Fitting a minibinder to a Streptomyces DUF4254 protein

How do you hold on to a surface that is partly charged and partly greasy? That is the problem posed by our site on a DUF4254 domain-containing protein from Streptomyces. Arginines and an aspartate lie along a helical face, small and nonpolar residues sit between them, and a largely hydrophobic loop runs nearby. Each effect I describe rests on a computer's assessment of a predicted interface, so structures and outcomes alike are calculated, not measured.

Here is the target: MTDSLREPGPSETDVSRLRTLLGAALEKAERQWSGIPGRDQHELFNTIEKLFDQNREQWKLEDVSHDPSTSLAELAHAKRMIDRSNAVRTGLINRIDHLSHHLEQRLTDTGTPPSVHLSETVGELTDRICILLLKEQYATDHAAREFANRKSRHLARSLELTLMAMAQGRAVLPPRGVLKIYSQVEDHQA

And here is the starting binder, 64 residues long: MTKEEKRKKIREEFQDLVKEYGPDAAFQLVAHDYVKAGTLTKEDLKFLKEEFEKQKKAEELENQ

Predicted structure:
């Protein structure tokens, strides 16, 4: 930290767009979440912002890896950093899922059996929205930006419905991904 | 390297990454780096999991 400045996180404009889209989804579910302390919601948003920051940094690494002028050494470094970035994103996705599940448990049980089978977790949806917001910001083709905009709004609606179903005790979420790391550790018993 | 020396190294690396990324990402990253190097045993993973849970519990107590 003292020897170099990290590139700042997303600009305030980028963060404002993220907060607007995801905040709207949370506000529409807020009636169902009204008993949850504000600090827990704050931590969820902080983790989401960190996930967005990580996706933005990975976007830059992906650009380097696809640049034809990149040396072999630069390419190898970028690929190592992308692998590490994927691990960081996995951790942040898992934390979002942990926080949202914790918030669900703090809500009063409805007594109604879960009835909505959902294909994606809160963290998975969030990660996809982050990627689409970056594509909307950085894609050079207008049609690609418009598609990313439409898709991110669609996924934000999906997130809203997921959060509402969770708050109502109706959600059946998919299993969280098993870490491939556990498989690899079993193979590397030393 | 002894088991104790390795555990100390894992703990230090985990704590350094917690400062930058928080505990969940730090856990994934330390595990990733040791798997990539081919040096993560089941015992090392168990130790890292214990450190992760300690860190999460400590953070919960600070937030109360």
């Amino acid at each position: 930290m003292t020897d170099s400045l990290r590139e700042p996180g997303p600009s305030e404009t980028d963060v404002s767009r993220l907060r607007t889209l995801l905040g709207a989804a949370l506000e529409k579910a807020e009636r169902q979440w009204s008993g949850i302390p504000g600090r827990d919601q704050h931590e969820l948003f902080n983790t989401i912002e960190k996930l967005f920051d990580q996706n933005r940094e990975q976007w830059k690494l992906e650009d380097v890896s696809h640049d034809p002028s990149t040396s072999l050494a630069e390419l190898a470094h970028a690929k190592r950093m992308i692998d590490r970035s994927n691990a960081v994103r996995t951790g942040l996705i898992n934390r979002i899922d942990h926080l949202s599940h914790h918030l669900e448990q703090r809500l009063t049980d409805t007594g109604t059996p879960p009835s909505v089978h959902l294909s994606e977790t809160v963290g998975e949806l969030t990660d996809r929205i982050c990627i689409l917001l970056l594509k909307e910001q950085y894609a050079t083709d207008h049609a690609a930006r418009e598609f990313a905009n439409r898709k991110s709004r669609h996924l934000a609606r999906s997130l809203e419905l997921t959060l509402m179903a969770m708050a109502q005790g109706r959600a059946v979420l998919p299993p969280r991904g098993v870490l491939k790391i556990y498989s690899q550790v079993e193979d590397h018993q030393a | 390297m002894t088991k104790e020396e390795k555990r100390k190294k894992i703990r230090e690396e985990f704590q350094d990454l917690v400062k930058e990324y928080g505990p969940d990402a730090a856990f994934q990253l330390v595990a990733h780096d040791y798997v990539k190097a081919g040096t993560l045993t089941k015992e090392d993973l168990k130790f890292l999991k214990e450190e992760f849970e300690k860190q999460k519990k400590a953070e919960e107590l600070e937030n109360q």

The binder's second helix lies along the target from D83 to R95, while its third helix reaches target R95, H98 and the loop around Y182. Every swap is made in the binder, and each variant is compared with the template, meaning the best design so far.

We begin with D24A, which ranks far worse. In the template, D24 of the second helix rests against target G91 and R95 and forms a salt bridge with that arginine. Alanine has neither the charge nor the reach for this, and the variant finds no reliable binding position. I infer that the acid helps to locate the helix.

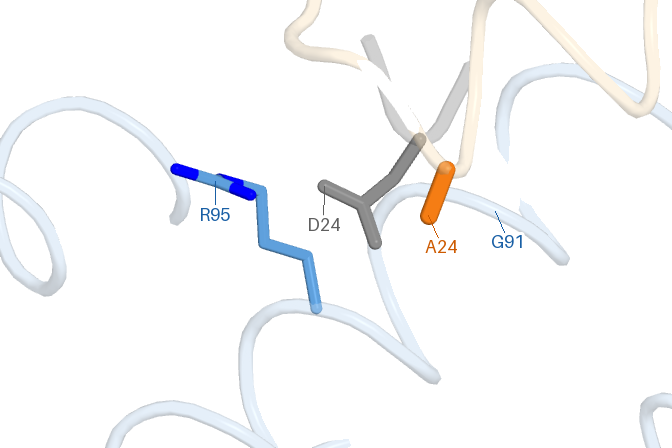
The D24A swap beside target G91 and R95, with the old side chain in gray, the new one in orange and target residues in blue. These views use one predicted model apiece and draw its polar contacts as dashes; the text counts only contacts that most of the models share.

A31H/K36R/E59Y gives a predicted loss. Binder A31 has no lasting contact in the template, whereas K36 pairs with target D83 and E59 with target R95. Arginine keeps the first charge, tyrosine removes the second, and histidine adds bulk. The resulting placement is too uncertain to tell us which matters.

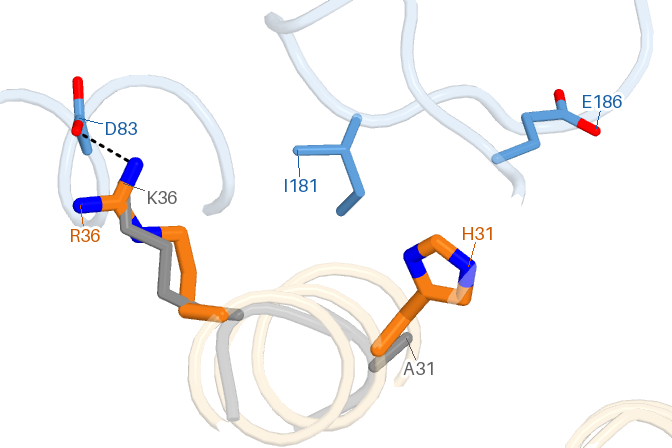
K36R and A31H, shown with target D83, I181 and E186.

With A25Y/D33E/V35F, the modelled interface deteriorates sharply. Binder A25 sits against target V88 and L92, D33 pairs with target R84, and V35 only grazes the loop. A tyrosine may be too large for the space alanine occupies, but with three swaps and no dependable pose, that is conjecture.

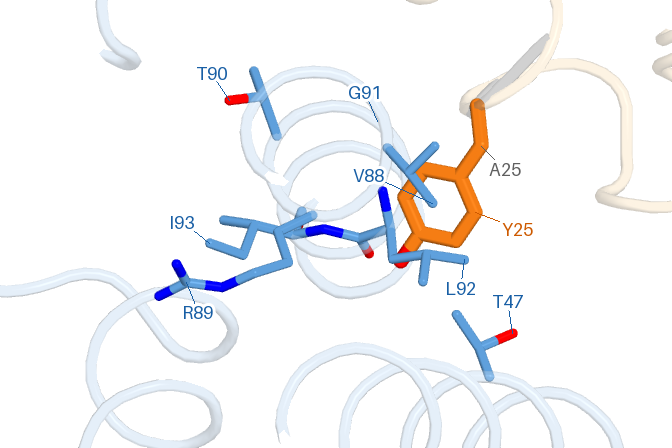
A25Y laid onto the earlier design's pose, near target V88, G91 and L92.

D33Q on its own is a poorer predicted binder. The second helix gives up the carboxylate that forms a salt bridge with target R84, and the complex no longer settles convincingly. Glutamine can hydrogen-bond but is neutral, so charge probably counts here.

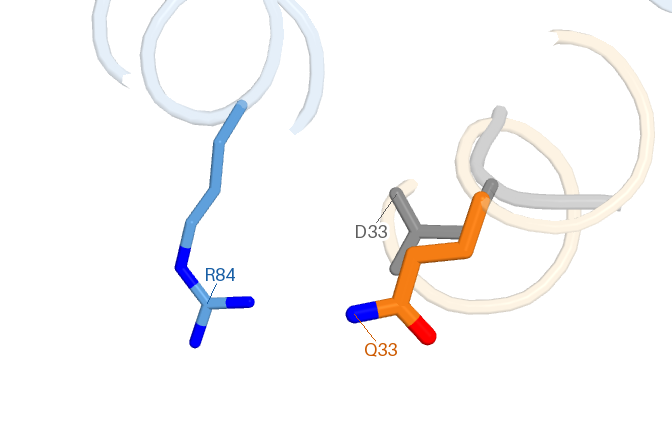
D33Q, shown with target R84.

V35K/K36Q/L45Q leaves the ranking about where it is. The binder shifts, and K35 and Q45 hydrogen-bond to the target backbone at Q184 and Y182, respectively. Q36 lies against target R80, replacing the lysine's pairing with D83. Meanwhile binder D24 trades its salt bridge to target R95 for a hydrogen bond to N94. Gains and losses seem to cancel, and we keep the template.

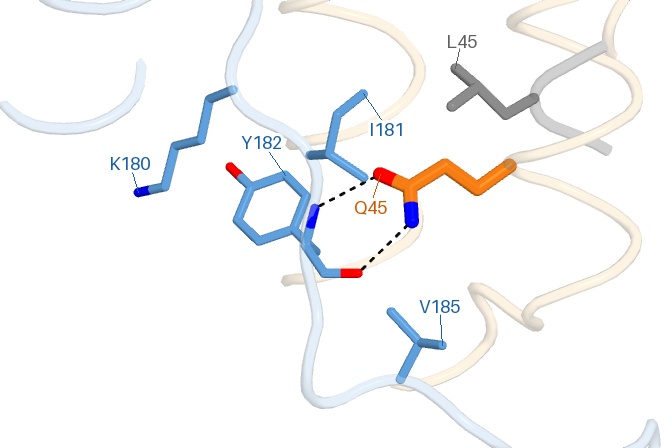
L45Q among target K180, I181, Y182 and V185.

Q28H/L40F/L45K brings a large predicted loss. In the template, Q28 lies on target A87 and T90, and both leucines touch target V185. The variant introduces two rings and puts a charge where a leucine meets a nonpolar partner. Any of these could be the trouble, and there is no trustworthy pose to consult.

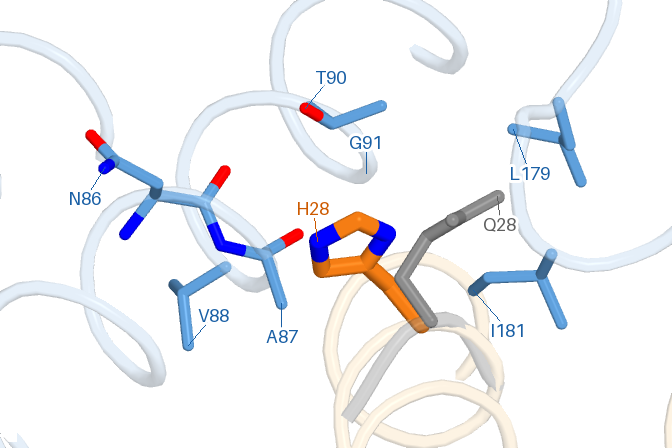
Q28H laid onto the earlier design's pose, near target A87, T90 and L179.

Now take D24E, which ranks better. Glutamate keeps the salt bridge to target R95 and the contact with G91, and also reaches N94. Elsewhere, binder E20 gains a backbone hydrogen bond to target K50, while Q28 leaves target T90. One extra methylene seems to let the same charge fit more comfortably. This becomes our template.

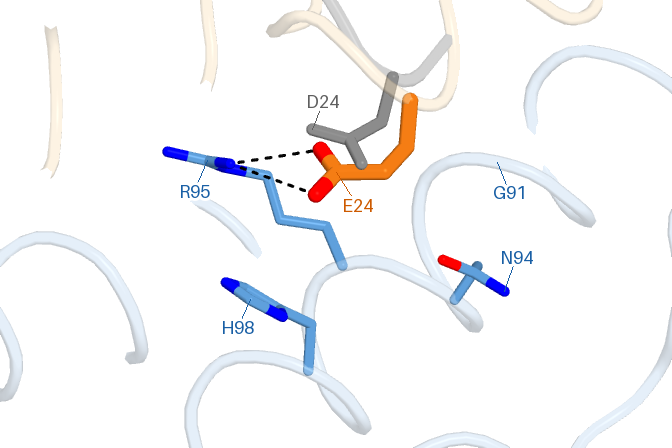
D24E, shown with target G91, N94, R95 and H98.

E24V is a much poorer predicted binder, with no well-defined docking. Valine is short, branched and nonpolar, so it cannot reproduce the acid's pairing with target R95. Together with the alanine result, this suggests that the position needs an acid, and that hydrophobic bulk is no substitute.

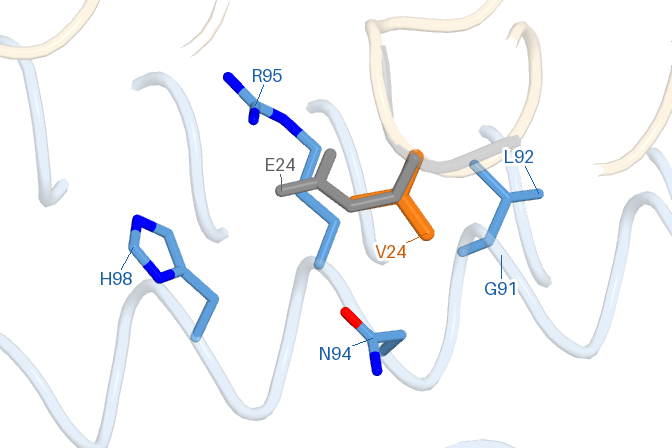
E24V laid onto the earlier design's pose, near target G91, N94 and R95.

For K36Q alone, the modelled interface improves. In the current template, this lysine on the second helix only brushes target D83, whereas glutamine settles against target R80. A neutral amide is plausibly a better neighbor for an arginine than another positive charge is. The same swap appeared earlier in a trio with no net effect, so context matters. We carry it forward.

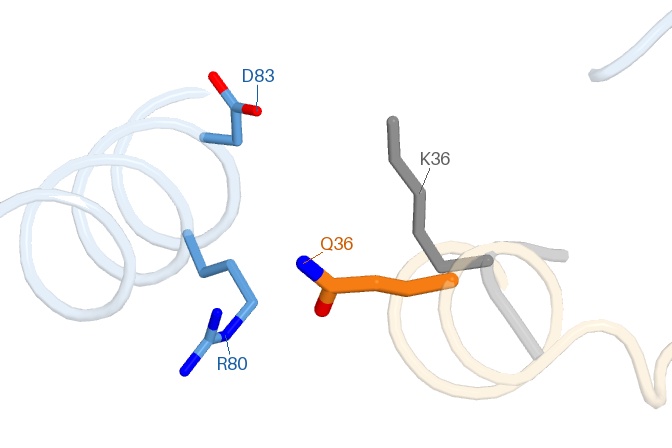
K36Q, shown with target R80 and D83.

Q28E/H32Q/V35L produces a large predicted gain. By now binder Q28 already touches target A87, L179 and K180 and hydrogen-bonds to the K180 backbone. Glutamate keeps these contacts and adds a bond to the backbone of I181, and a carboxylate is well suited to accepting from backbone NH groups. Q32 keeps histidine's place against target D83, R84 and A87. Both positions lose backbone hydrogen bonds with target Y182, and L35 gives up valine's contact with that ring.

Around them, binder F27 meets target Y182, A31 moves onto I181, and Q36 bonds to the R80 backbone. A better-seated loop is a reasonable reading, though no single swap can take the credit. All three enter the template.

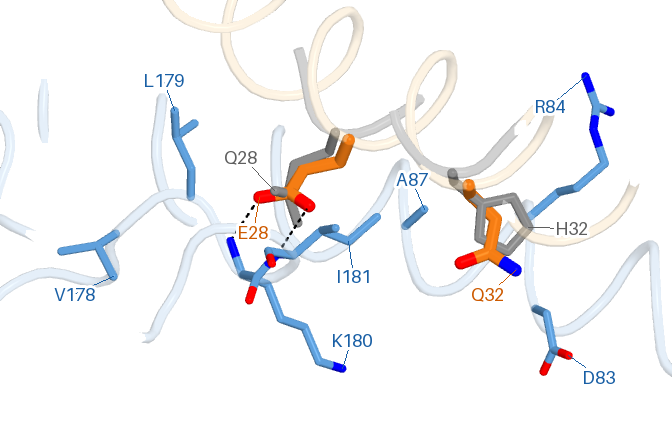
Q28E and H32Q, shown with target D83, R84, A87 and the loop from V178 to I181.

Moving to the third helix, F52L ranks worse. Phenylalanine rests on target L179, and leucine makes no steady contact. Binder E28 also loses its hydrogen bonds to the K180 and I181 backbone, while new contacts by L35 and L40 evidently fail to compensate. The ring may hold the loop where E28 can reach it.

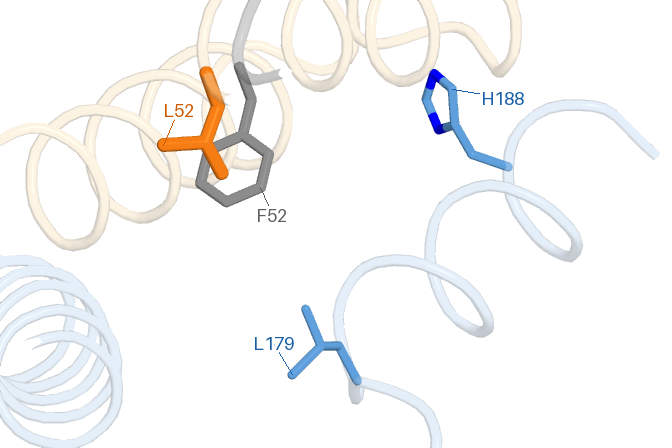
F52L, shown with target L179 and H188.

D33E makes essentially no difference to the ranking. The longer acid lies against target R84 without the salt bridge, and binder Q36 picks up a hydrogen bond to that arginine. Compared with the earlier glutamine, this hints that a nearby negative charge matters more than an exact pairing, although the templates differ. D33 stays.

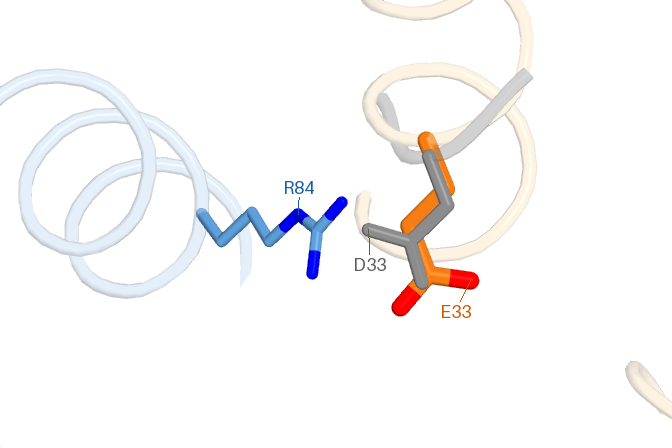
D33E, shown with target R84.

With E28Q/Q32D/E60D comes a steep predicted loss. Back as glutamine, position 28 lacks the acid's bonds to the backbone of target K180 and I181. D32 leaves the target helix for K180 and Y182, and D60 gains a hydrogen bond to target H102. The whole binder shifts, pulling A25 off target V88 and L92. The new polar pairings apparently cannot make up for the old seating, though the three swaps are inseparable.

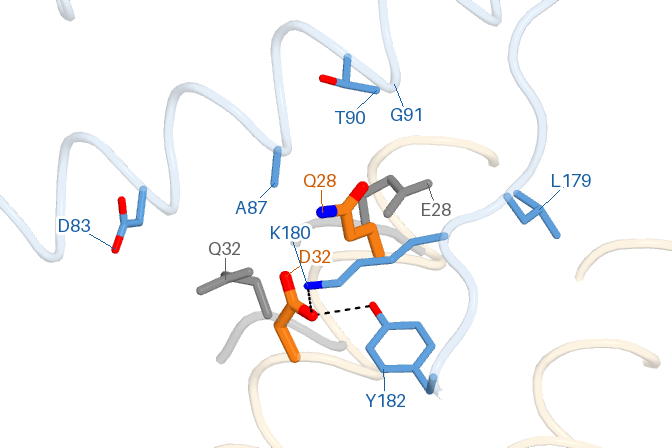
E28Q and Q32D, shown with target D83, A87, K180 and Y182.

L45F ranks far worse. Leucine on the third helix touches target I181 and Y182, and phenylalanine keeps both and adds V185. Binder F27 and E28 even gain contact with I181. These contacts do not explain the loss, and they remind us that touching more of the target need not help.

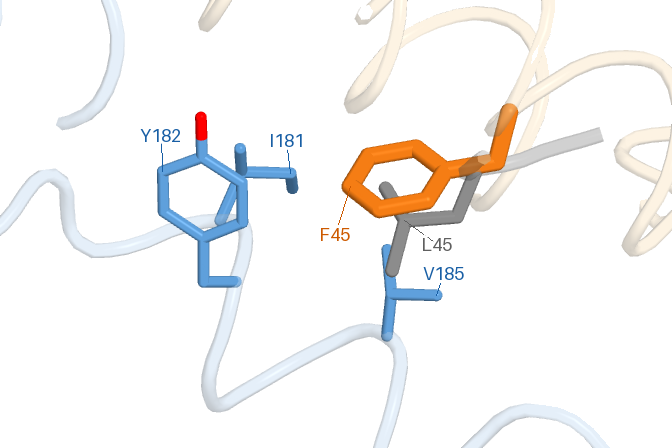
L45F, shown with target I181, Y182 and V185.

Under E59R, the modelled interface deteriorates badly. The glutamate's salt bridge to target R95 gives way to two positive charges close together. The new arginine does pair with target E43, but binder K56 loses its hydrogen bond to target H98. Repulsion in place of attraction at R95 is the likely cost.

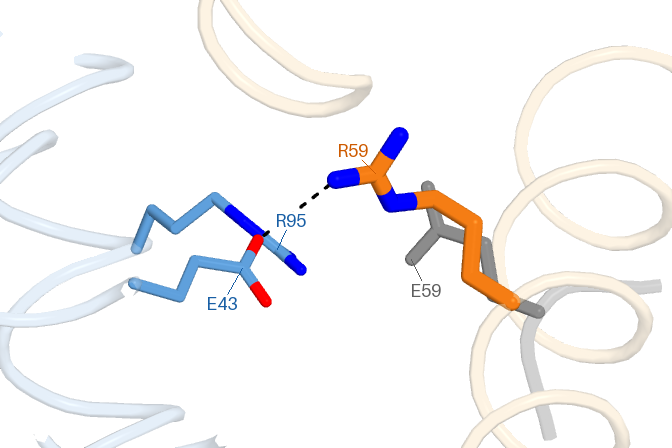
E59R, shown with target E43 and R95.

E20D/L45R/E59I is also a far poorer predicted binder, and its placement is unresolved. In the template, E20 on the first helix makes a backbone hydrogen bond with target K50. The variant shortens that residue, puts a charge beside target I181 and Y182, and removes an acid from target R95. The last two look the more suspect, but neither is isolated.

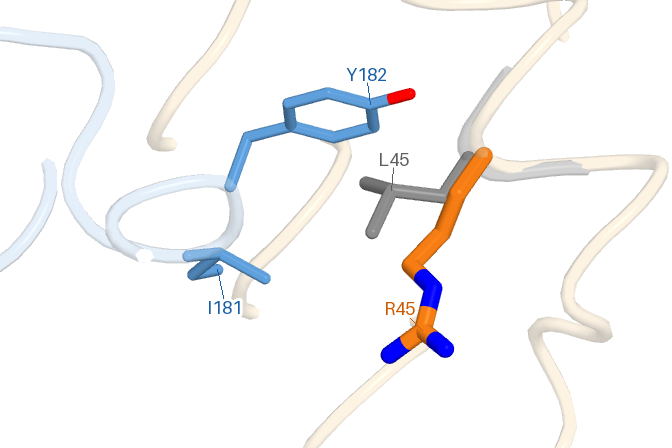
L45R laid onto the earlier design's pose, beside target I181 and Y182.

F52V gives a large predicted loss. Like leucine, valine fails to hold target L179. Binder E28 loses that residue too, along with its bond to the K180 backbone, and F27 comes away from target Y182. The smaller substitute fares worse, consistent with a need for reach, although valine's low helix propensity may contribute.

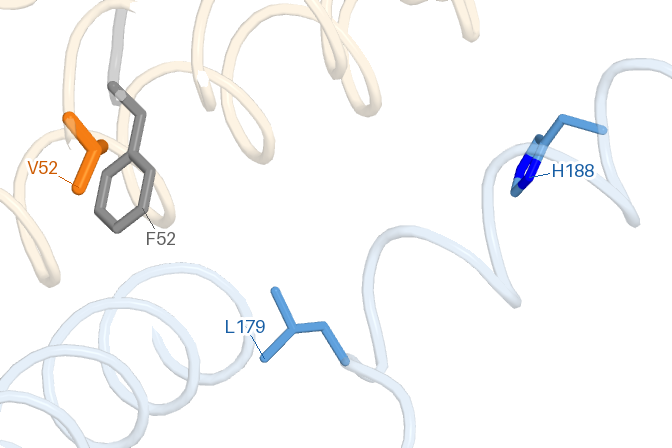
F52V, shown with target L179 and H188.

E60M leaves the prediction effectively unchanged. Neither glutamate nor methionine makes a lasting target contact from this spot on the third helix, which probably explains the indifference to charge. We keep the template.

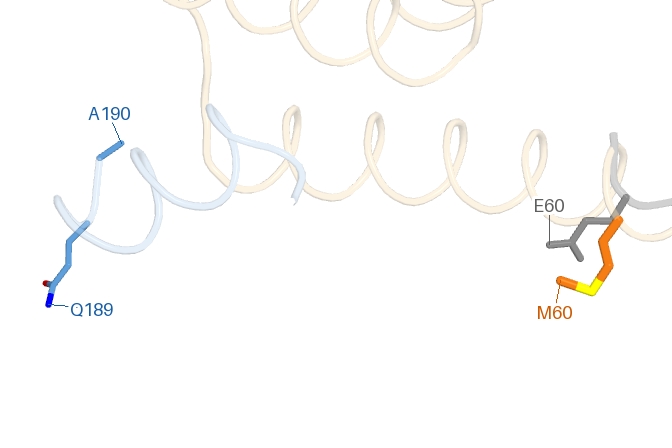
E60M, shown with target Q189 and A190.

The best design overall therefore carries D24E/Q28E/H32Q/V35L/K36Q, all on the second helix. It ranks far better than the start, and its interface is predicted with confidence.

Its sequence is: MTKEEKRKKIREEFQDLVKEYGPEAAFELVAQDYLQAGTLTKEDLKFLKEEFEKQKKAEELENQ

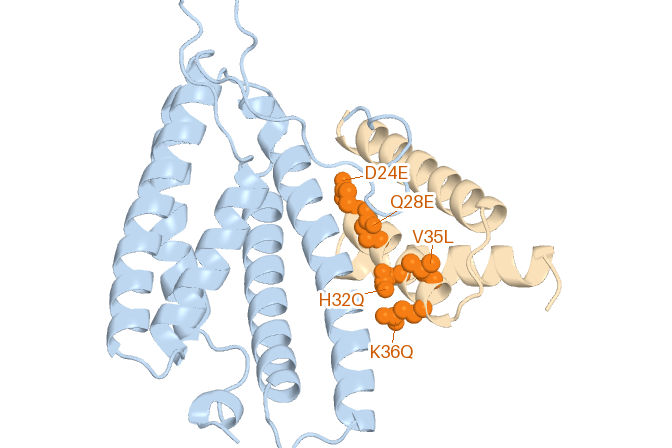
The whole final complex, with the target in pale blue, the binder in pale orange and side chains that differ from the start as orange spheres.

So what does this target want? The predictions favor acids facing its arginines: binder positions 24 and 59 toward target R95, with glutamate preferred over aspartate at 24, and either acid at 33 toward target R84. At 36, beside target R80, they favor neutral glutamine over lysine. They also favor E28, bonded to the loop backbone, with Q32 against the target helix, though the evidence for that pair comes only from combined swaps.

On the nonpolar side, the predictions favor phenylalanine at binder position 52 against target L179, and leucine over phenylalanine at 45 against target I181 and Y182. The best model also keeps a small A25 against target V88 and L92, and F27 against the loop. The things to avoid are nonpolar residues at 24, a neutral amide at 33, a positive charge at 59 and smaller side chains at 52. More tentatively, avoid bulk at 25 and positive charge at 45, each seen only alongside other swaps.